Q: The target is the hydrolase YdeN from Myxococcota.

Target sequence: MTRSLVMVPRWAGSPDTDFHPWLTAKLRTPPPLFDDVRTLAMPTPGAPTIDGWVSTLAAEVGPVPAPSTVLLGHSVGCQAVMRYLSALPPGHTVEGAVFVAGWFEVDTPWDTLRPWLDTPMDFERIRAALRRCVVVLSDSDPFTSDFRRNTRLFEERLGAEVRLIPGGRHFNNPQEPAVLAALQECFSASR

Starting minibinder: MEEFRKILREVLKEKGLVDDIEAYDDKTLRELTEVMAKIFEAKGFKTFEDFYAYMMENPDLLVI

The two are predicted to dock like this:
């Protein structure tokens, strides 16, 4: 069984930004947790659209994913992953998702962000599509200051295991050990 | 507002937060500079030099 990790970056992000180069290199070092590790280059990364990002993810992973697929989102990339899962036909699952710096609400929304805040998602469909849901949040994220509320929303809506990282901010560093730890601990090589 | 756009571009470049500094469309850039102006006023910065130093320590404010 092939286990793939497919990652969706944050707003204006890419395979070359944030933790992606380091994390990919770490995960490709034997013994590998995943047979394939990719961060997607999303269309119009500085002006992301729901349709553009979800359709790109679906083209890469399929309208029906392999059940051993693991998805990771970073910030707005979490929204893209959730919306992909929300649109799956009933009965289709992925092995899990890791949501890094995810949100449903932000402190100070702006107009081009509003579609990502206001377009409904089917949380029951997302929850049913995930065999594991792990969320990596920070107590110091500049976009979501009420981190306790953000934690509760992920727990209540998705049944998520939330890992709250003191001082983690928005997880933009070239190395983010908490992200690697979440993947290693939740998706061990002894599957 | 030109000062905020300049700071935005310099911080994104210096911190390696984007591959292409033109990745943002004009509307999003304007919205982000308006957010930066609100932070500048709310925190009581008196010079753009002090604000630039603040943004270099807090570059994640520019990328969601």
């Amino acid at each position: 069984m092939t286990r793939s990790l497919v990652m969706v970056p944050r707003w204006a992000g890419s395979p070359d930004t944030d933790f992606h180069p380091w994390l990919t290199a770490k995960l490709r070092t034997p013994p590998p947790l995943f047979d394939d590790v990719r961060t997607l280059a999303m269309p119009t990364p500085g002006a992301p659209t729901i349709d553009g990002w979800v359709s790109t993810l679906a083209a890469e992973v399929g309208p029906v994913p392999a059940p051993s697929t693991v998805l990771l989102g970073h910030s707005v990339g979490c929204q893209a992953v959730m919306r992909y899962l929300s649109a799956l036909p009933p009965g289709h699952t992925v092995e899990g998702a890791v949501f890094v710096a995810g949100w449903f609400e932000v402190d100070t929304p702006w107009d081009t962000l509003r579609p990502w805040l206001d377009t409904p998602m089917d949380f029951e469909r997302i929850r049913a599509a995930l065999r594991r849901c792990v969320v990596v949040l920070s107590d110091s994220d500049p976009f979501t200051s009420d981190f306790r509320r953000n934690t509760r929303l992920f727990e209540e809506r998705l049944g998520a295991e939330v890992r709250l990282i003191p001082g983690g901010r928005h997880f933009n560093n070239p190395q983010e050990p908490a992200v690697l730890a979440a993947l290693q601990e939740c998706f061990s090589a002894s599957r | 507002m030109e000062e905020f756009r300049k700071i935005l571009r310099e911080v994104l470049k210096e911190k390696g937060l984007v591959d292409d500094i033109e990745a943002y469309d004009d509307k999003t850039l304007r919205e982000l500079t308006e957010v930066m102006a609100k932070i500048f006023e709310a925190k009581g910065f008196k010079t753009f030099e002090d604000f630039y130093a603040y943004m270099m320590e807090n570059p994640d404010l520019l990328v969601i």

A: Every structure, gain and loss described here is computed rather than measured.

Q: Binder I64 nestles among target W11, W103, W110, L113 and F143. Is I64→V worth keeping?

A: No, predicted binding declines. Valine loses target L113 and a backbone hydrogen bond to H170, probably because it underfills this hydrophobic pocket.

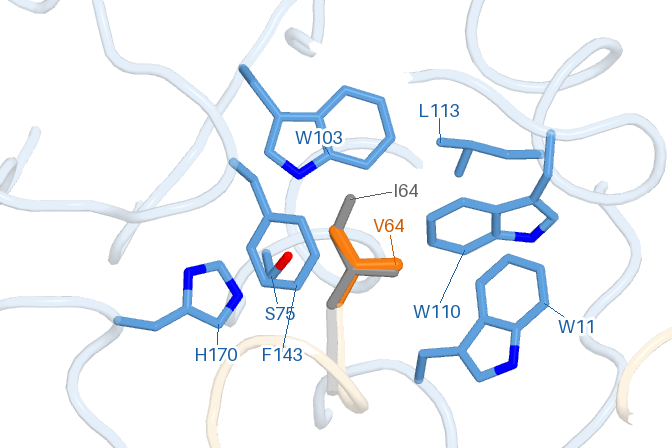
I64→V near target W11, L113 and H170, with the old side chain gray, the new one orange and target residues blue. In every panel, a dashed line is a polar contact in that particular model; the text goes by what most predictions agree on, which may be fewer bonds.

Q: Binder Y24 touches target W11 and A12, while binder V63 meets target R10 and H170. Gain or loss from Y24→V with V63→L?

A: A large predicted loss, with no reliable placement of the binder. Removing the aromatic ring may matter, but the effects can't be separated.

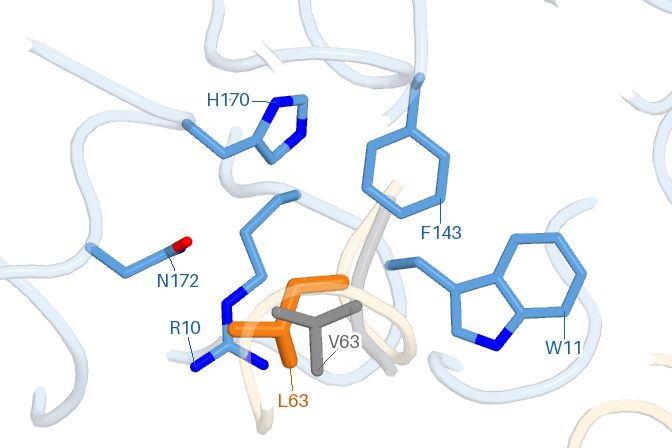
V63→L near target R10 and H170.

Q: Binder L17 hydrogen-bonds to target R10 through its backbone. How does L17→E alter the interaction?

A: It is predicted to weaken greatly. No dependable pose emerges, and a backbone bond alone doesn't explain why the side chain matters.

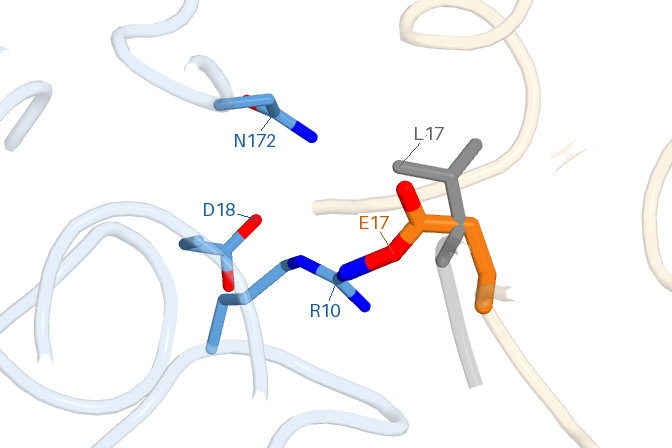
L17→E near target R10, D18 and N172.

Q: Binder A23 shares a backbone hydrogen bond with target G46, and binder L32 touches target W110. Say we introduce A23→G and L32→D?

A: Expected binding falls sharply, and the pose is uncertain. Glycine may loosen the loop, or aspartate may sit poorly against tryptophan.

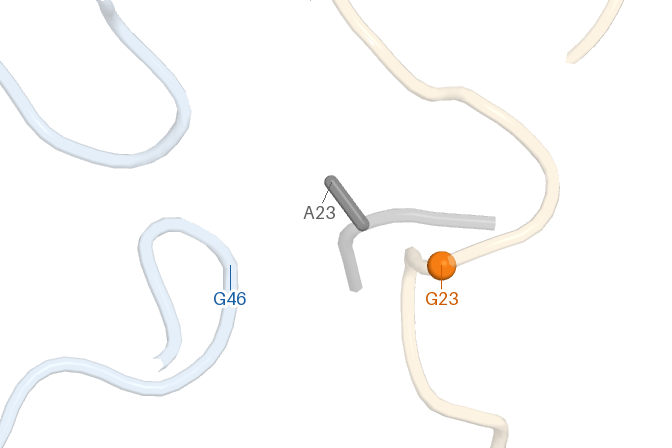
A23→G near target G46, with the candidate overlaid on the earlier design's pose.

Q: Binder L61 rests on target P142. Is L61→I worth adopting together with A23→I, beside target G46?

A: Yes, predicted binding improves, making this the current lead. I61 retains target P142, while I23 trades the backbone bond for contact with target A12 and P45. Binder D25 leaves target A47, and binder V63 loses its bond to target H170. Added nonpolar contact may outweigh those losses, though neither change is isolated.

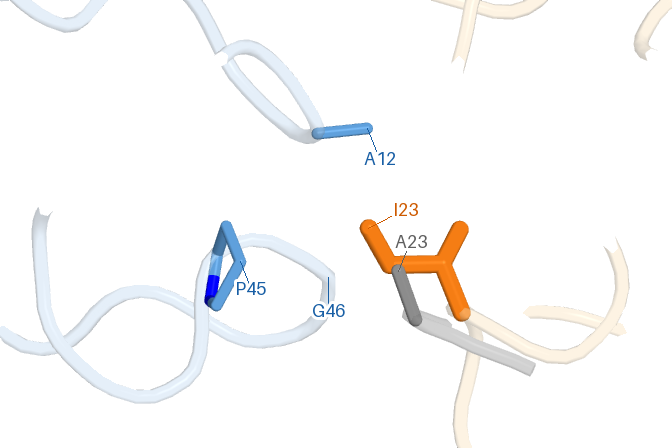
A23→I near target A12, P45 and G46.

Q: Gain or loss from I23→M, at that contact with target A12 and P45?

A: A predicted loss, although methionine keeps both and adds target G46. Its flexible chain may cost more to hold still than branched isoleucine.

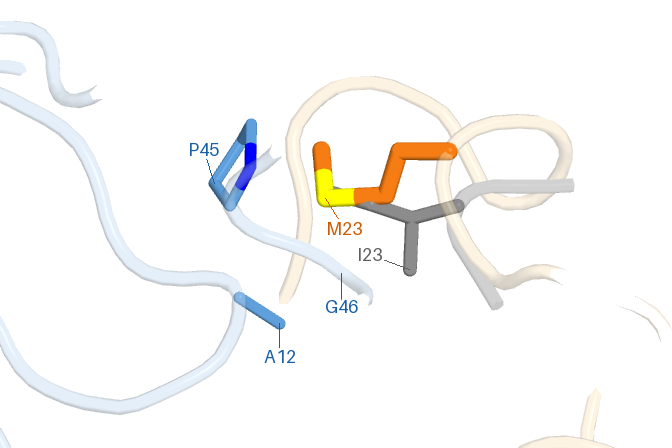
I23→M near target A12, P45 and G46.

Q: Binder N58 hydrogen-bonds to target R169. What does N58→D do to the interaction?

A: Modelled binding is much weaker, with no trustworthy pose. An acid near arginine looks attractive, so the contacts leave this unexplained.

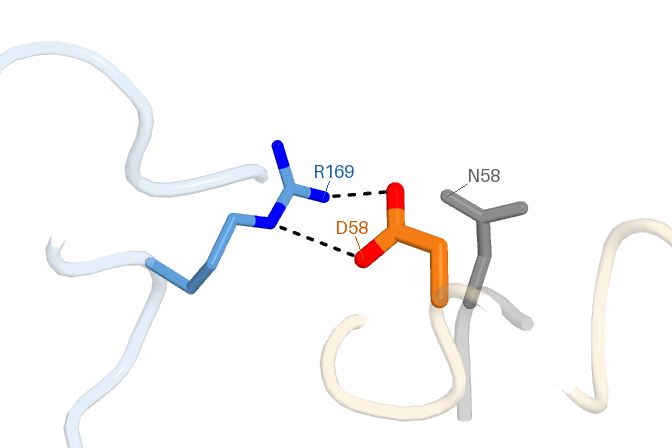
N58→D near target R169.

Q: Binder D60 forms a salt bridge with target R169, and binder I64 fills the pocket. Suppose we make D60→E and I64→F?

A: Predicted binding drops steeply. E60 keeps the bridge but leaves target P142, while F64 loses target W103, W110 and a backbone bond to V76. Polar links to target D111 and T112 also break. The ring may fit poorly, though the longer acid could contribute.

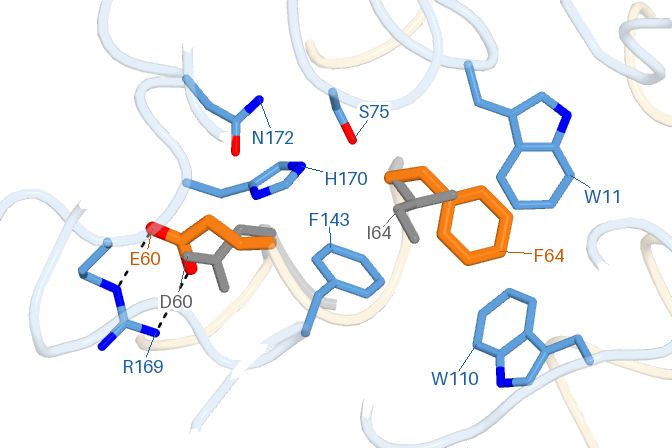
I64→F and D60→E near target W11, F143 and R169.

Q: Binder Y24 now lies against target W11, A12 and G46. Would Y24→R be worth keeping?

A: No, computed binding is far worse, and the placement is unreliable. Both candidates replacing this tyrosine fare badly, suggesting that the patch prefers its ring.

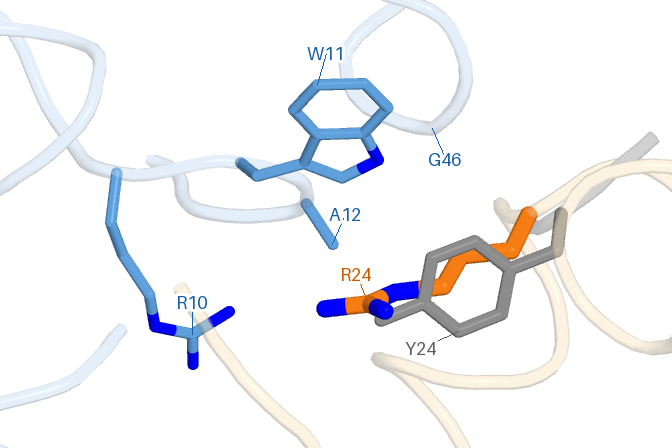
Y24→R near target R10, W11, A12 and G46.

Q: Binder Y54, in the third helix, has no lasting target contact. Gain or loss from Y54→W?

A: A predicted gain, and it joins the current lead. W54 has no lasting contact either, but binder V63 regains its backbone bond to target H170, so the benefit may be indirect.

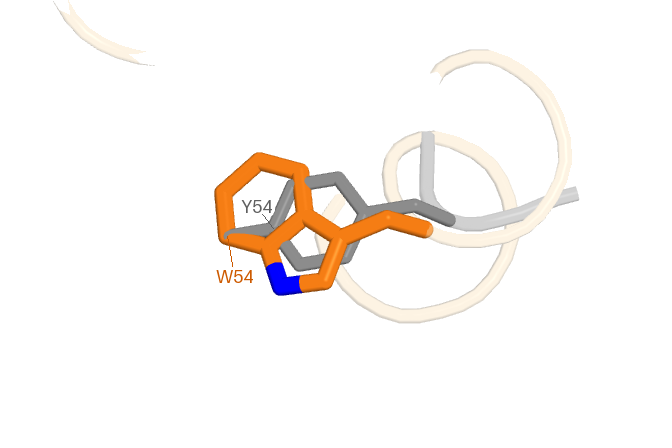
Y54→W, with no target residue close enough to show.

Q: Binder D19 hydrogen-bonds to target S14 near the like-charged target D16, and binder L32 touches target W110. How do D19→N and L32→F affect binding?

A: It is predicted to weaken. Both contacts persist and the charge repulsion disappears, so the bulkier phenylalanine is a plausible but unproven cause.

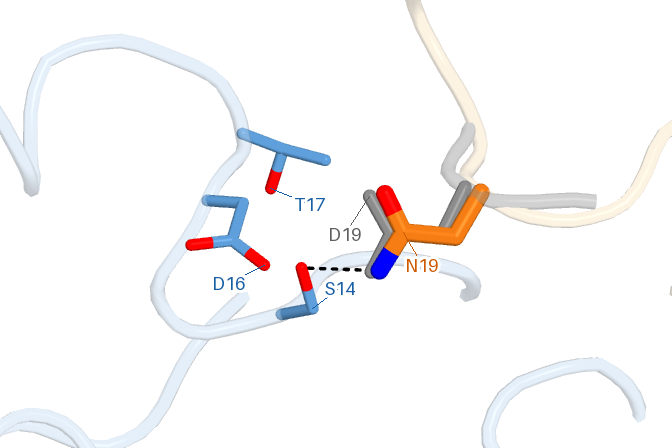
D19→N near target S14, D16 and T17.

Q: Say we introduce I23→K, against target A12 and P45, with L32→I, against target W110?

A: Expected binding suffers badly. I32 retains its contact, but K23 only grazes target G46, and binder K27 loses its salt bridge to target D111. Lysine probably suits the nonpolar patch poorly, though I32 may share responsibility.

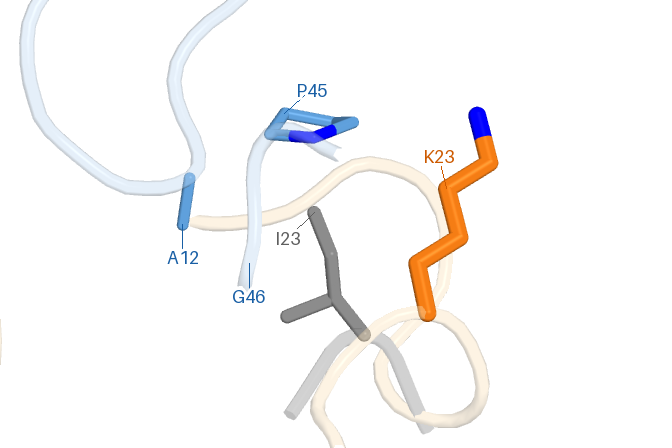
I23→K near target A12, P45 and G46.

Q: Is I23→L at that same patch worth adopting, along with I64→P in the pocket?

A: No, modelled binding declines sharply. L23 loses target A12, and P64 loses target W103, L113 and the H170 bond. Poorer filling at both sites may outweigh binder V35's new contacts with target T108 and W110.

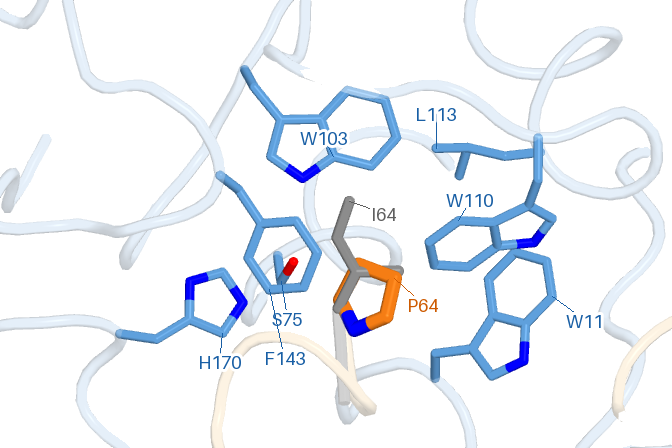
I64→P near target W11, W103, W110 and F143.

Q: Binder T33 and A42, in the second helix, make no consistent target contact. Gain or loss from T33→V with A42→E?

A: A computed gain, so both enter the current lead. Neither engages the target steadily. Binder D25 and K27 gain contact with target A47 and D111 respectively, while binder I23 leaves target P45. Binder D19 loses both its bond to target S14 and its proximity to target D16. A subtle repositioning may be responsible.

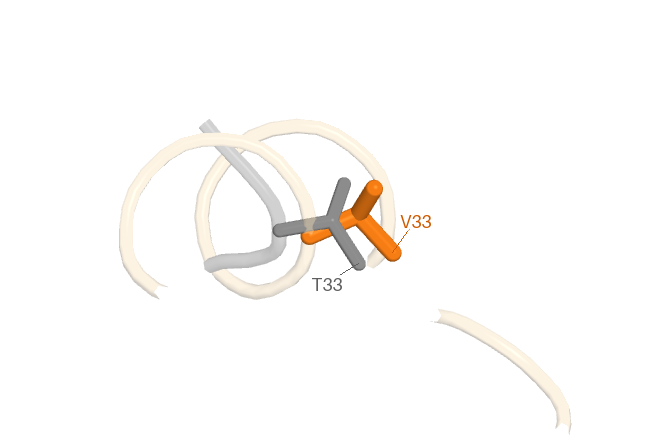
T33→V, with no target residue close enough to show.

Q: Binder K27 touches target T112 and forms a salt bridge with target D111, while binder L62 brushes target F143. How do K27→Q and L62→H alter the interaction?

A: It is predicted to diminish. H62 still makes only glancing contact, and Q27 keeps target T112 but loses D111. The missing charge pair is a likely cause.

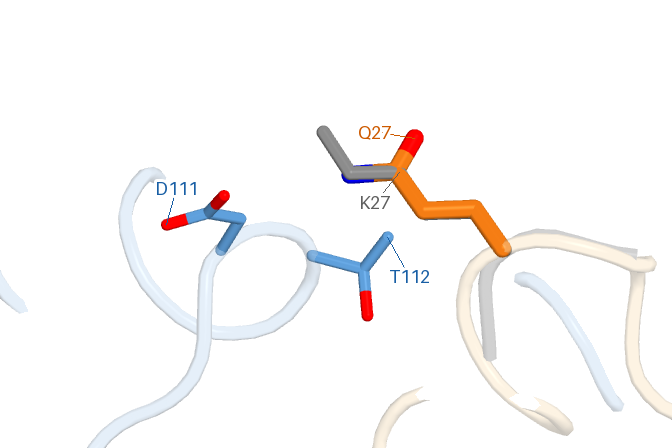
K27→Q near target D111 and T112.

Q: Suppose we pair K27→Q with D60→Q, changing the partners of target D111 and R169?

A: A large loss is predicted. Both salt bridges vanish, leaving the glutamines against target T112 and H170, and binder Y24 slips off target W11. The steeper decline than in the previous candidate suggests that D60 matters too.

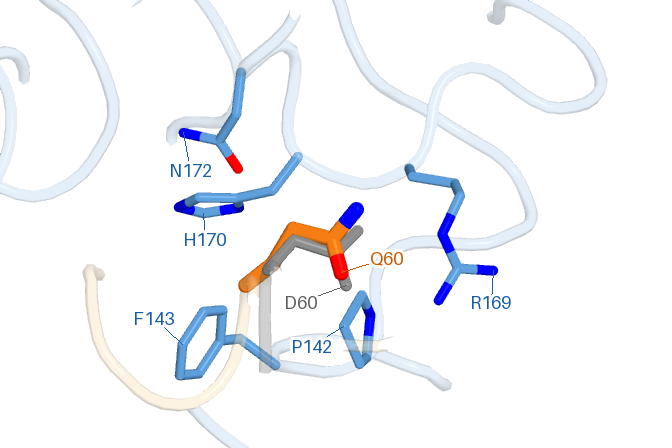
D60→Q near target P142, R169 and H170.

Q: Binder L8, in the first helix, has no persistent target contact. Is L8→M worth keeping?

A: Yes, predicted binding improves, and this becomes the current lead. M8 stays off the interface. Binder I23 shifts from target A12 to P45, and binder D60 leans on target H170 while keeping its salt bridge. These shifts don't clearly explain the gain.

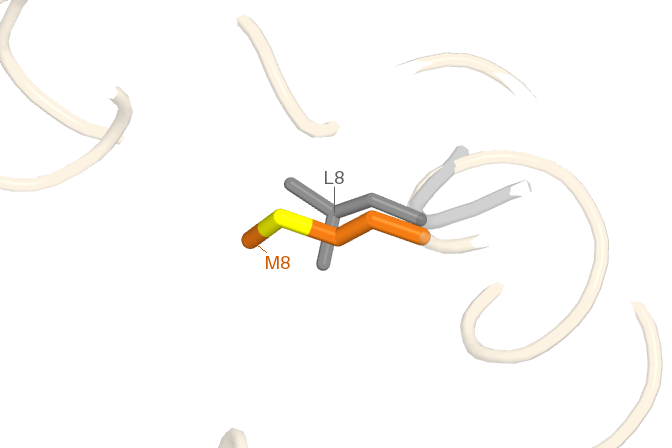
L8→M, with no target residue close enough to show.

Q: Binder I61 rests on target P142. Gain or loss from I61→N?

A: A large predicted loss, although that contact survives and binder I64 gains a backbone bond to target H170. A polar amide probably matches proline's nonpolar ring poorly.

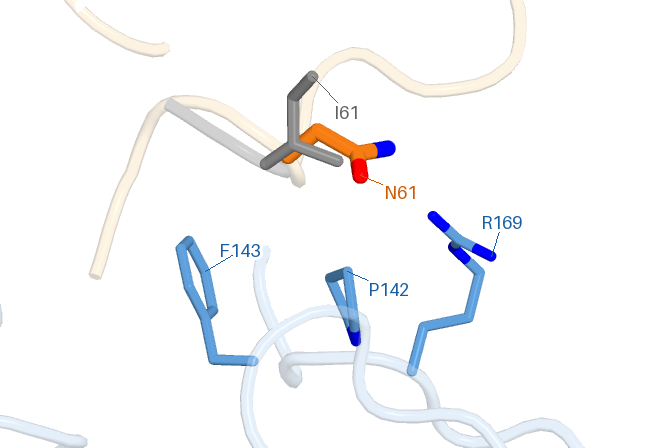
I61→N near target P142, F143 and R169.

Q: Which design comes out best?

A: The current lead, carrying L8→M, A23→I, T33→V, A42→E, Y54→W and L61→I. It is predicted to bind far better than the start, with a confidently modelled interface.

Final sequence: MEEFRKIMREVLKEKGLVDDIEIYDDKTLRELVEVMAKIFEEKGFKTFEDFYAWMMENPDILVI

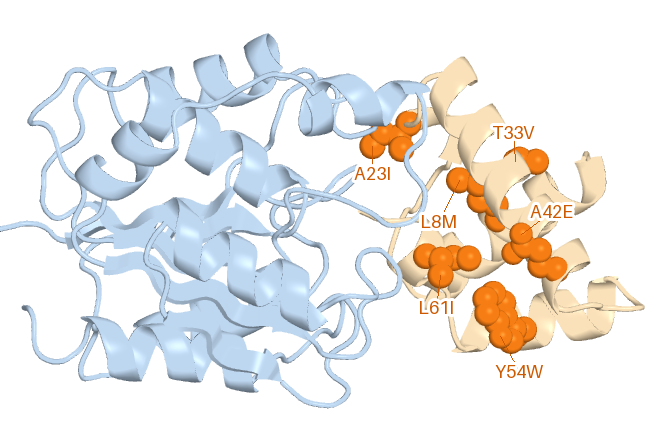
The final complex, with the target pale blue, the binder pale orange and changed side chains as orange spheres.

Q: What does this target want from a binder?

A: The predictions favor closely fitted hydrophobic side chains: binder I64 in the target's tryptophan-rich pocket, I23 against target P45, I61 against target P142, and aromatic Y24 beside target W11. Binder L32 seems to suit target W110, though its replacements all come paired with other changes.

Around these, they favor salt bridges from binder K27 to target D111 and from binder D60 to target R169, with neutral asparagine at binder position 58. Binder T28 and E31 hydrogen-bond to target T112 but are untested. Changes away from the interface, such as L8→M and Y54→W, can also help.

They argue against shrinking or enlarging binder residue 64, making 61 polar, or introducing the charges tried at 17, 24 and 58, and possibly those at 23 and 32.